# A two-helix minibinder on the surface of phosphopentomutase

The surface we are looking at belongs to a phosphopentomutase from Lactobacillaceae. It combines a glycine-rich loop, a few strands and a largely helical stretch rich in aromatic side chains, with arginines and lysines scattered across it. Over this surface lay a minibinder of 63 residues, two helices joined by a loop.

Target sequence: MKYLVLFRGINVGGHSRVPMQTLRDEFTSAGYEAVHTYINSGNLFITSDRPLEKVESQVTDILVSNFDFPIDFRVLSESEYKTDLEQAPEWWGQDKTLRHNALFKLNSYEAKWDEWLPTKLTEYDQVKITQNAIFWTSTFKINYSKSFYSKLLGTDFYKQTSARNFNTTTKLATLF

Starting binder: DEEEKLRNKLSEILYPALKRIYRRYRRRNGSSSSGEISDEEEDIIRYIAMILAEIIMAILRRR

The two are predicted to dock like this:
């Protein structure tokens, strides 16, 4: 089964350093096949017959063994990732004057956020919540400060997600 | 209105400058981060640009 591991907060500004070669080497040594990464923000592809729960526990063990800071993540099978991406609304990614992101729900993500988020949105935000992701289109250059997206940094909600823009999100689907 | 339009314009002017400063900072630290600005880094830079625009607006209001 093919899996994607999405990491949050690694390699930002020269902090929380996670060399992609270290990840590739560790997962290869753990018996995973077809181990590869895409960009330094932490998109790890692995192949194994192991079930999702086992893969998640091994990601935790590898991270704890190699890094002395907490790293949040999410493991998605190829079918889970593509199922959520197929649910992306037709308006997501269309208007180039807007900002289009997918916020992937990490292991820490709390179910209460699904009910909470619709109560916070403004006319400058369009959101579709799926099982594993939140597809978000927001104002960008004009009216950026009016969007709820512009207020996410530092919130617990945002810390429990990992953002990928439209181009990254769609590219990842081709890399399994 | 007029105040909001100015804030947005300031933020748009500040963003490219902040991005260049951030890339130089990353480069000087000798880190292995040789790629494009990540999506998380983009969110941070945009937030800083917005905060700085707010500070400039506050200073201008005191005159």

All structures here were predicted, and every shift in binding is a computer model's estimate from those structures, not a measurement.

At the start, the binder's first helix reached the target's K146, K141 and G13. Its second helix ran from the target's R164, N165 and the loop at G9 to G13, past R99, Y149 and Y158, and on to F140, Y144 and L153. In each round, a script applied one or two mutations to the best design so far, which we will call the incumbent. Mutations always refer to the binder.

## Round 1: E40R and E42Q

We began with E40R and E42Q, both in the second helix, and the pair scored below the incumbent. The binder's E40 had rested against the target's R8 and hydrogen-bonded to the backbone of G9, while E42 only grazed the target's R99. The mutant could not be placed reliably, so we have no new contacts to read. Removing two acids and adding an arginine near the target's own arginines may have been unfavorable, but neither mutation can be blamed alone. Both were dropped.

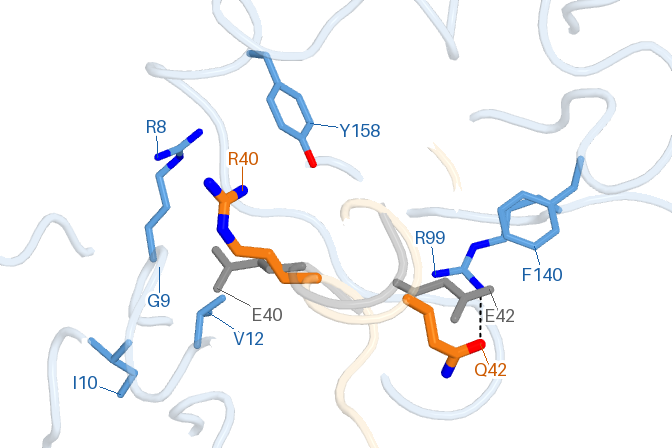
E40R and E42Q are shown near the target's R8, G9 and R99, with old side chains in gray, new ones in orange and target residues in blue. The close-ups each come from a single predicted structure, whose polar contacts are dashed; the text goes by what most predictions agree on, which may be fewer bonds.

## Round 2: E41R

Next door, E41R was predicted to be harmless. The glutamate had lain against the target's V12 and hydrogen-bonded to the backbone of G13, and the arginine bonded to the backbone of N11 instead. Elsewhere, gains and losses included a new contact from the binder's Y15 to the target's F140 and a lost one from Y22 to G13. A loop with exposed backbone can apparently accommodate partners of either charge. The incumbent stayed.

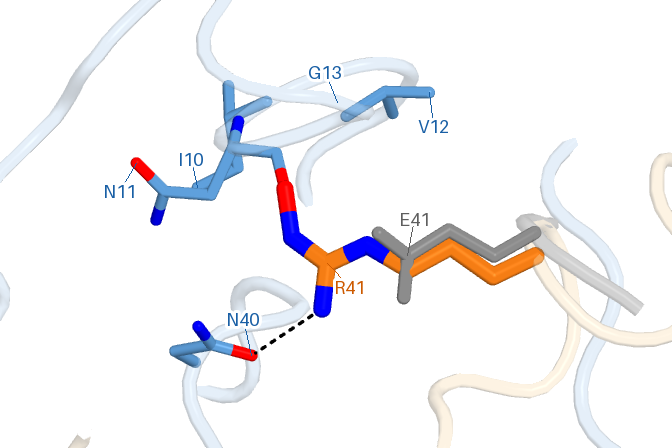
E41R is shown beside the target's N11, V12 and G13.

## Round 3: S11M

With S11M, in the first helix, the design was predicted to bind better. The serine had made no lasting contact with the target, whereas the methionine reached the target's Y144. Methionine is long, flexible and nonpolar, a good match for an aromatic ring, and that added packing is the likeliest explanation. The binder's N8 and D39 also gained hydrogen bonds to the target's N143 and R99, respectively, though E12 lost its packing against K141. This design became the incumbent.

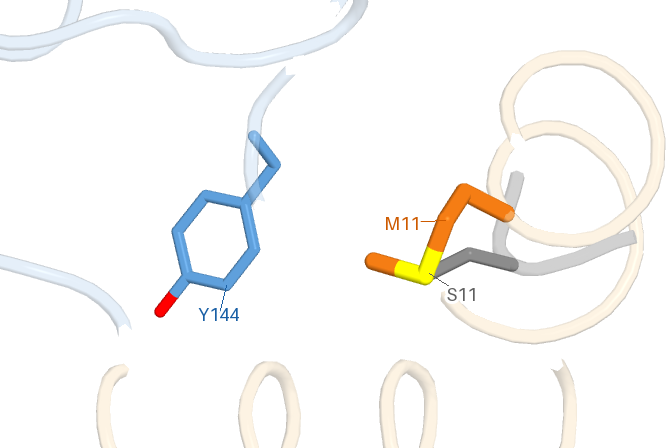
S11M is shown with the target's Y144.

## Round 4: E41M and Y47R

The combination of E41M and Y47R scored far below the incumbent. Before the change, the binder's E41 had touched the target's V12, and Y47 had covered the target's L153. Afterward, the model found no convincing way to seat the binder. Swapping an aromatic ring for a charged group beside a leucine is a plausible cause, particularly as position 41 had already tolerated arginine. Still, neither mutation was tested separately, and both were discarded.

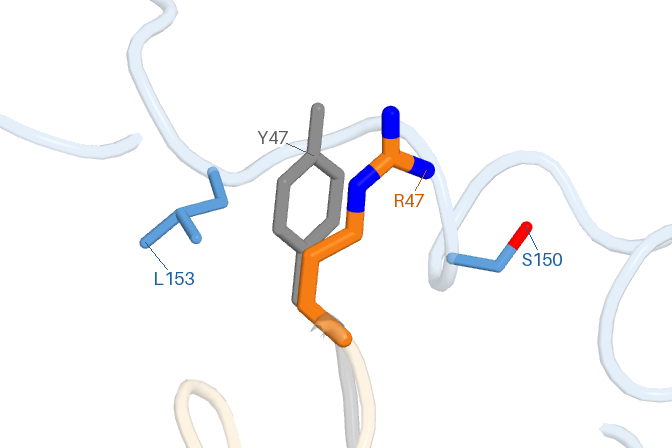
Y47R is shown near the target's S150 and L153.

## Round 5: E4D

Near the start of the first helix, E4D was predicted to be helpful. The glutamate had both leaned on the target's K146 and formed a salt bridge with it. Aspartate, one carbon shorter, kept the salt bridge and gave up the packing. Nothing new appeared, so the contacts do not explain the gain. We carried D4 forward in the new incumbent.

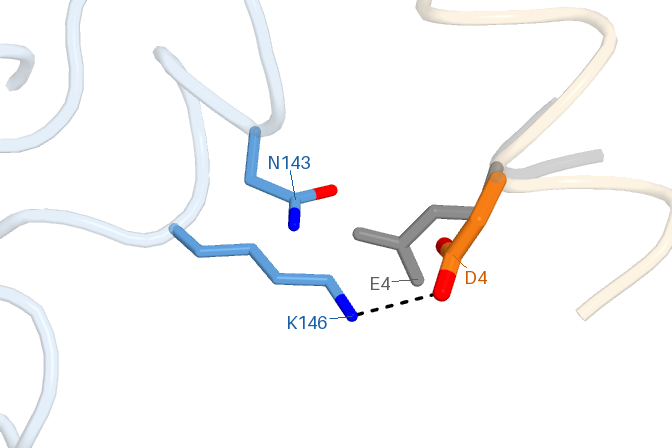
E4D is shown with the target's N143 and K146.

## Round 6: Y15F

Y15F, which removed a hydroxyl from the first helix, was predicted to bind worse. Neither the tyrosine nor the phenylalanine held a persistent contact with the target here. The differences lay elsewhere: the binder's D39 lost its links to the target's R99 and A163, and R46 lost a hydrogen bond to the backbone of F140, while S33 picked up N40. The hydroxyl may have helped position the binder indirectly, but the local contacts offer no explanation. Y15 was retained.

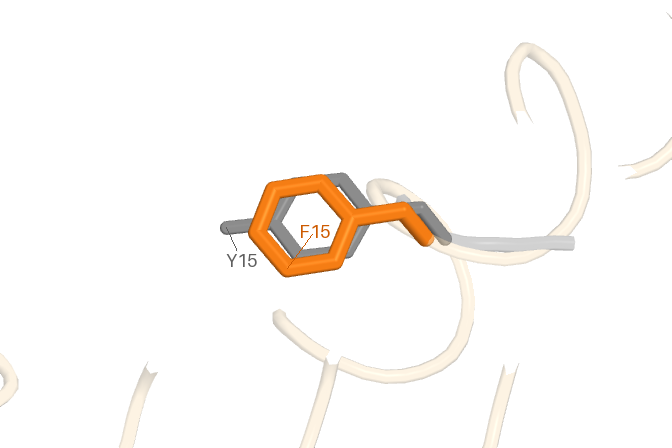
Y15F is shown alone, with no target residue near enough to be drawn.

## Round 7: D43F

In the middle of the second helix, D43F scored about level with the incumbent. The aspartate had formed a salt bridge with the target's R99 and hydrogen bonds with Y149 and Y158. Phenylalanine could do neither, but it nestled against the target's Y149, L153 and Y158. Meanwhile, the binder's E40 gained contacts with the target's V12 and Y158, and D39 lost its hold on R99, A163 and R164.

Tyrosines offer both a polar hydroxyl and a nonpolar ring, so this pocket seems to have traded one kind of interaction for another. With no net gain, we kept D43.

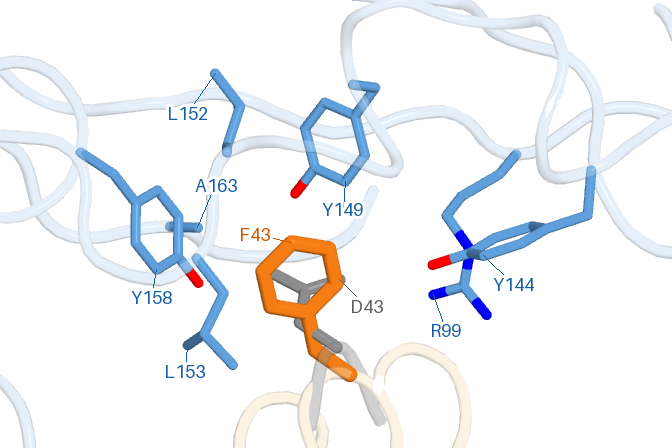
D43F is shown among the target's R99, Y149, L153 and Y158.

## Round 8: E54Q

Farther along that helix, E54Q was predicted to be harmless. The glutamate had only brushed the target's S145, and the glutamine found no regular partner. The binder's D39 also slipped away from the target's A163. The charge at this outlying position evidently mattered little, and the incumbent stood.

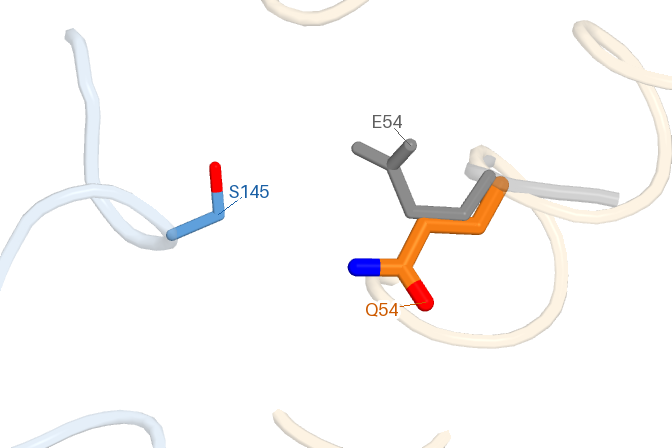
E54Q is shown near the target's S145.

## Round 9: E41F and E42P

E41F together with E42P was predicted to bind far worse. In the incumbent, the binder's E41 engaged the target's V12 and G13, and E42 lay against the target's R99 and F140. The mutant yielded no trustworthy arrangement of the complex. Proline lacks the backbone hydrogen a helix uses for bonding and may have distorted this stretch, although the bulky phenylalanine could also have contributed. Neither was kept.

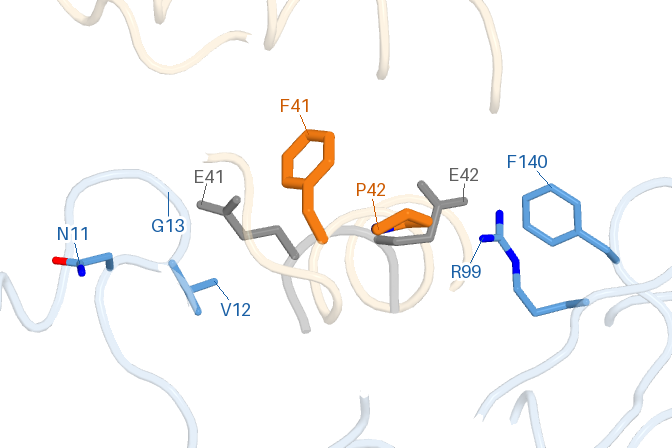
E41F and E42P are shown with the target's V12, G13, R99 and F140.

## Round 10: R7E and R46L

One mutation in each helix, R7E and R46L, gave a design that scored above the incumbent. The binder's R7 had scarcely reached the target's S145, but E7 hydrogen-bonded to it. R46 had lain against the target's F140 and Y144 and bonded to the backbone of F140. L46 lost that bond, stayed on both rings and also met the target's R99.

Around them, the binder's M11, E12 and Y15 gained packing with the target's K141, I142 and F140, respectively. Some contacts went, including those from the binder's N8 to N143 and from D39 to R99 and A163.

Both mutations removed positive charge near a target surface bearing lysines and arginine, and leucine suits aromatic neighbors. Either effect could have helped, and we cannot divide the credit. Both mutations entered the incumbent.

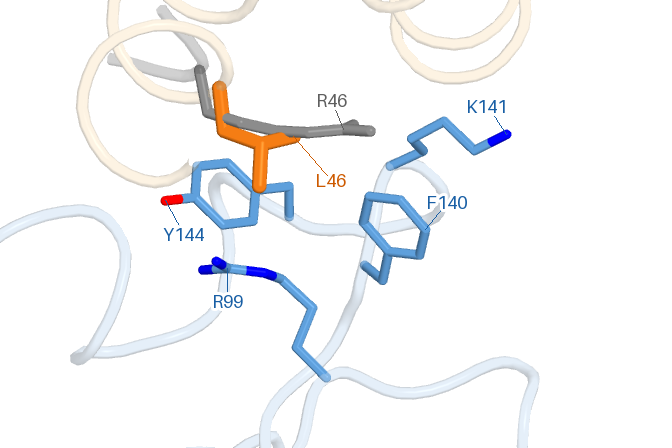
R46L is shown among the target's R99, F140, K141 and Y144.

## Round 11: D4A

Back at position 4, D4A scored much the same as the incumbent. Aspartate's salt bridge to the target's K146 disappeared, leaving alanine only faintly in touch with the lysine. That bridge was therefore dispensable in this background, perhaps because charges at an exposed edge are already well satisfied by water. D4 remained.

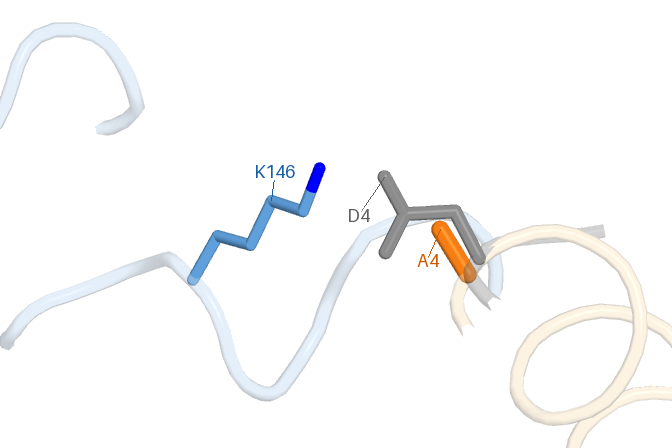
D4A is shown opposite the target's K146.

## Round 12: E12I

E12I, in the first helix, was predicted to be harmless. The glutamate had paired with the charge of the target's K141 and rested on I142, and isoleucine kept only the contact with I142. Either the nonpolar pairing made up for the lost salt bridge, or neither interaction counted for much. The incumbent was unchanged.

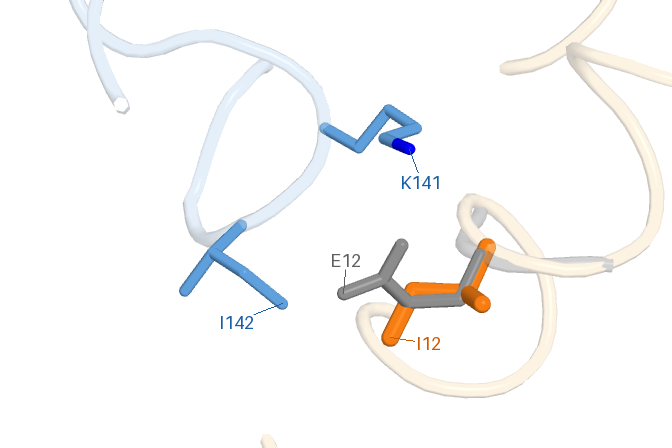
E12I is shown beside the target's K141 and I142.

## Round 13: Y15M and L46I

Y15M combined with L46I was predicted to be very harmful. By now the binder's Y15 lay against the target's F140 and K141, and methionine held on to neither. I46 touched the same target residues as L46 had: R99, F140 and Y144. Elsewhere, the binder's M11 came off the target's Y144 and E12 came off I142, while Y25 swapped its hydrogen bond from the target's G13 to H15 and R26 moved onto G13.

The first helix appears to have shifted. Given round 6, losing the tyrosine is a reasonable suspect, but isoleucine branches close to the backbone and may also have fitted less well than leucine. We kept Y15 and L46.

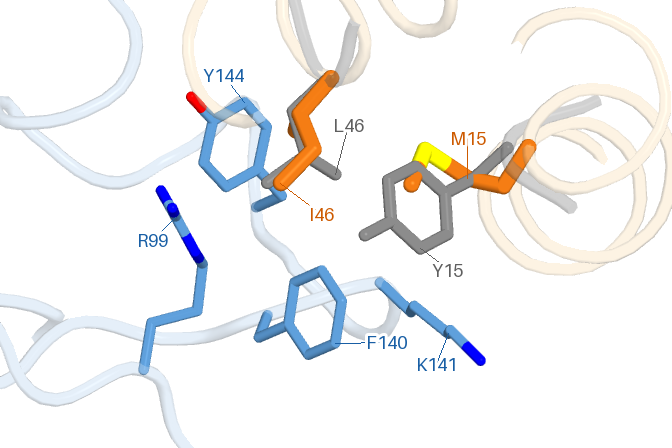
Y15M and L46I are shown with the target's R99, F140, K141 and Y144.

## Round 14: Y25T

Late in the first helix, Y25T scored on a par with the incumbent. The tyrosine had lain over the target's G13 and hydrogen-bonded to its backbone. The much shorter threonine lost these contacts, while the binder's E12 gained packing against the target's K141. The binder's Y22 and E41 also met G13 in the incumbent, so Y25 may have been redundant. The mutation was not adopted.

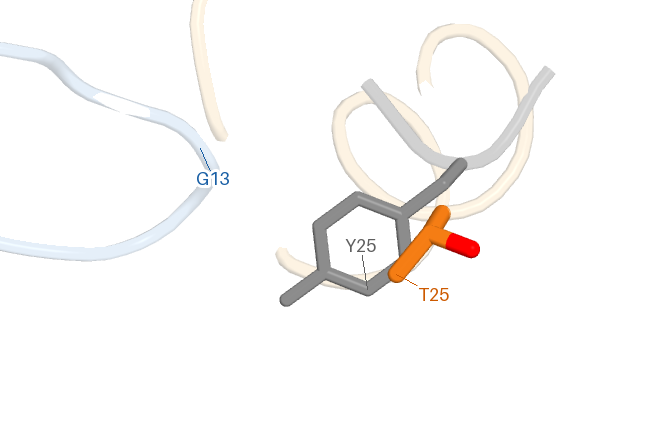
Y25T is shown near the target's G13.

## Round 15: E54D

With E54D, predicted binding was essentially unchanged. Glutamate's marginal contact with the target's S145 faded when the side chain was shortened. Taken with round 8, this suggests that neither charge nor reach mattered much here. The incumbent held.

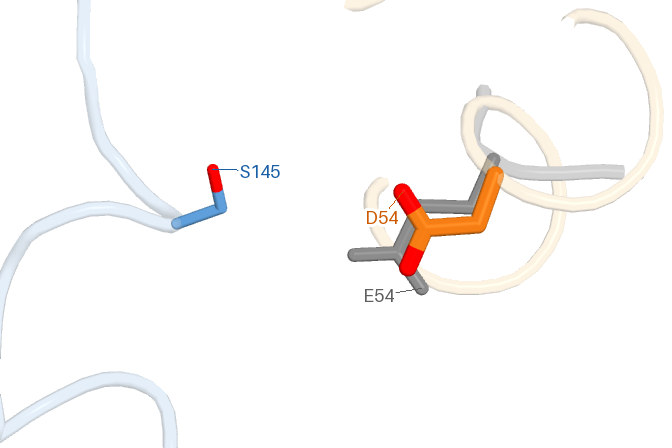
E54D is shown with the target's S145.

## Round 16: E12S

E12S scored neither clearly above nor clearly below the incumbent. Serine gave up both the salt bridge to the target's K141 and the close packing with I142, keeping only a light touch on each. That favors the second reading of round 12, in which position 12 contributed little either way. E12 stayed.

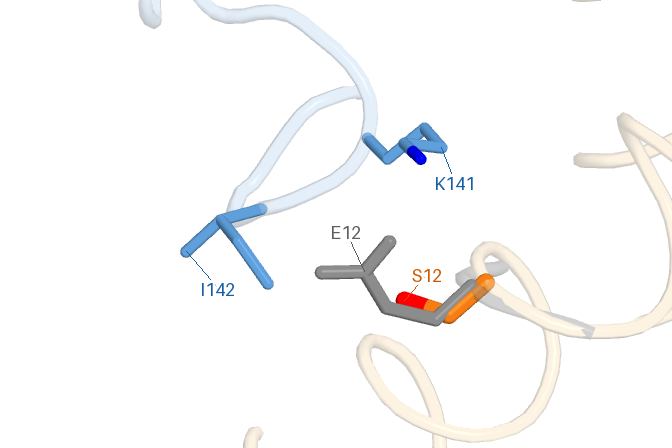
E12S is shown next to the target's K141 and I142.

## Round 17: D4E

Restoring the original residue with D4E was predicted to be harmless. The glutamate kept the salt bridge with the target's K146 and regained its packing against that lysine. Notice that this did not mirror round 5, where aspartate had scored higher. The incumbent had since acquired E7 and L46, so the earlier advantage may have depended on its surroundings, or may never have been robust. We continued with D4.

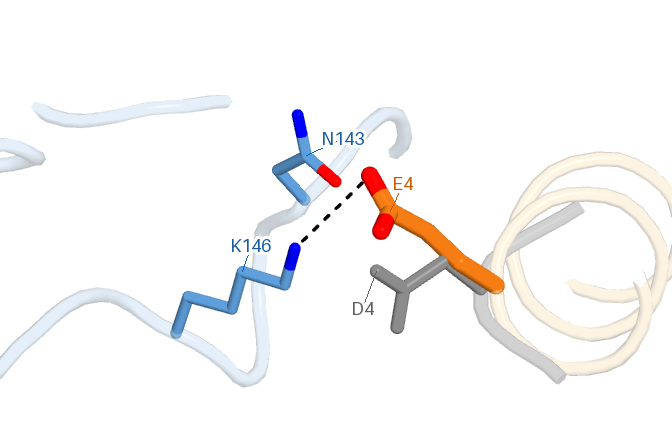
D4E is shown alongside the target's N143 and K146.

## Round 18: E41D

In the second helix, E41D scored roughly even with the incumbent. Glutamate had touched the target's V12 and bonded to the backbone of G13, and aspartate hardly reached either. The binder's R26 gained a hydrogen bond to the backbone of the target's N11, and E36 met the target's I39, which may have compensated. As in round 2, this loop did not seem to need glutamate specifically. The incumbent remained.

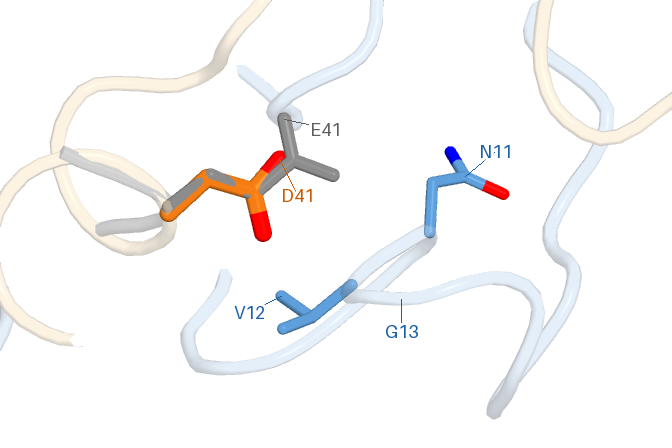
E41D is shown by the target's N11, V12 and G13.

## Round 19: E40G

Removing a side chain altogether with E40G was predicted to be harmless. The glutamate had lain against the target's R8 and hydrogen-bonded to S162 and the backbone of G9, and glycine kept none of this. The binder's Y25, D39 and D43 also lost some contact with the target, but E42 gained packing and a salt bridge with the target's R99, perhaps offsetting the losses.

Since E40 proved expendable here, its loss alone is an unlikely explanation for round 1. The incoming arginine or the change at position 42 seems more likely. We kept E40.

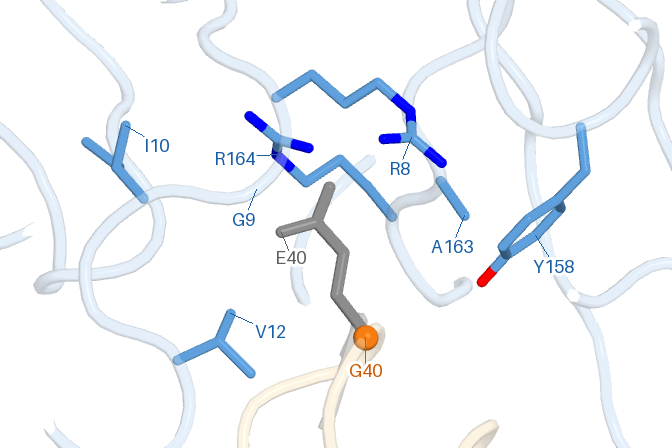
E40G is shown near the target's R8, G9, Y158 and R164.

## What this target wants from a binder

The best design overall was the incumbent from round 10, carrying E4D, R7E, S11M and R46L. It scored far above the starting binder, and its interface was predicted with confidence.

Final binder: DEEDKLENKLMEILYPALKRIYRRYRRRNGSSSSGEISDEEEDIILYIAMILAEIIMAILRRR

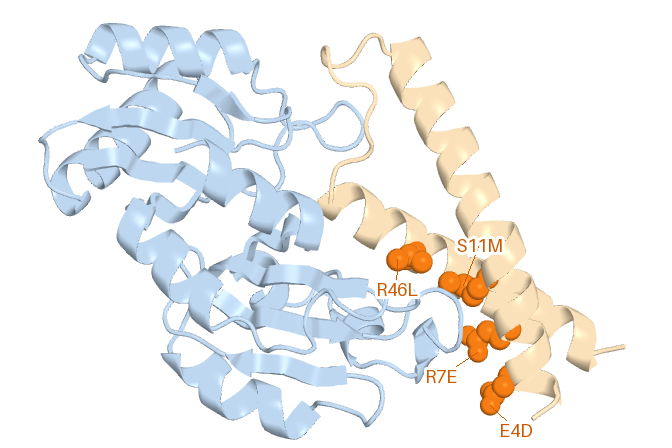
The final complex is shown with the target in pale blue, the binder in pale orange and the side chains that differ from the start as orange spheres.

Above all, the predictions favored nonpolar and aromatic side chains over the target's F140 and Y144. Methionine at binder position 11 was the clearest case, since it helped as a single mutation. Tyrosine at 15 outperformed even phenylalanine. Leucine at 46 and a hydrogen-bonding glutamate at 7 were favored as a pair. The binder's M50 added to the cover on Y144, and Y47 covered L153, though neither was tested alone.

In the polar part of the site, the binder's D39 hydrogen-bonded to the target's N165 and T168, and Y22 to the backbone of G13, but neither was ever mutated. Position 43 accepted either an acid for the target's R99 and tyrosines, or an aromatic ring for the pocket they line. Positions 4, 12, 25, 40, 41 and 54 each tolerated substitution, even where salt bridges or hydrogen bonds were lost.

The predictions argued against replacing Y15. With the caution due to paired mutations, they also disfavored arginine at 40 or 47, glutamine or proline at 42, large nonpolar residues at 41 and isoleucine at 46. What they favored was a binder with intact helices, a close nonpolar fit over the target's aromatic patch and little positive charge facing its basic residues.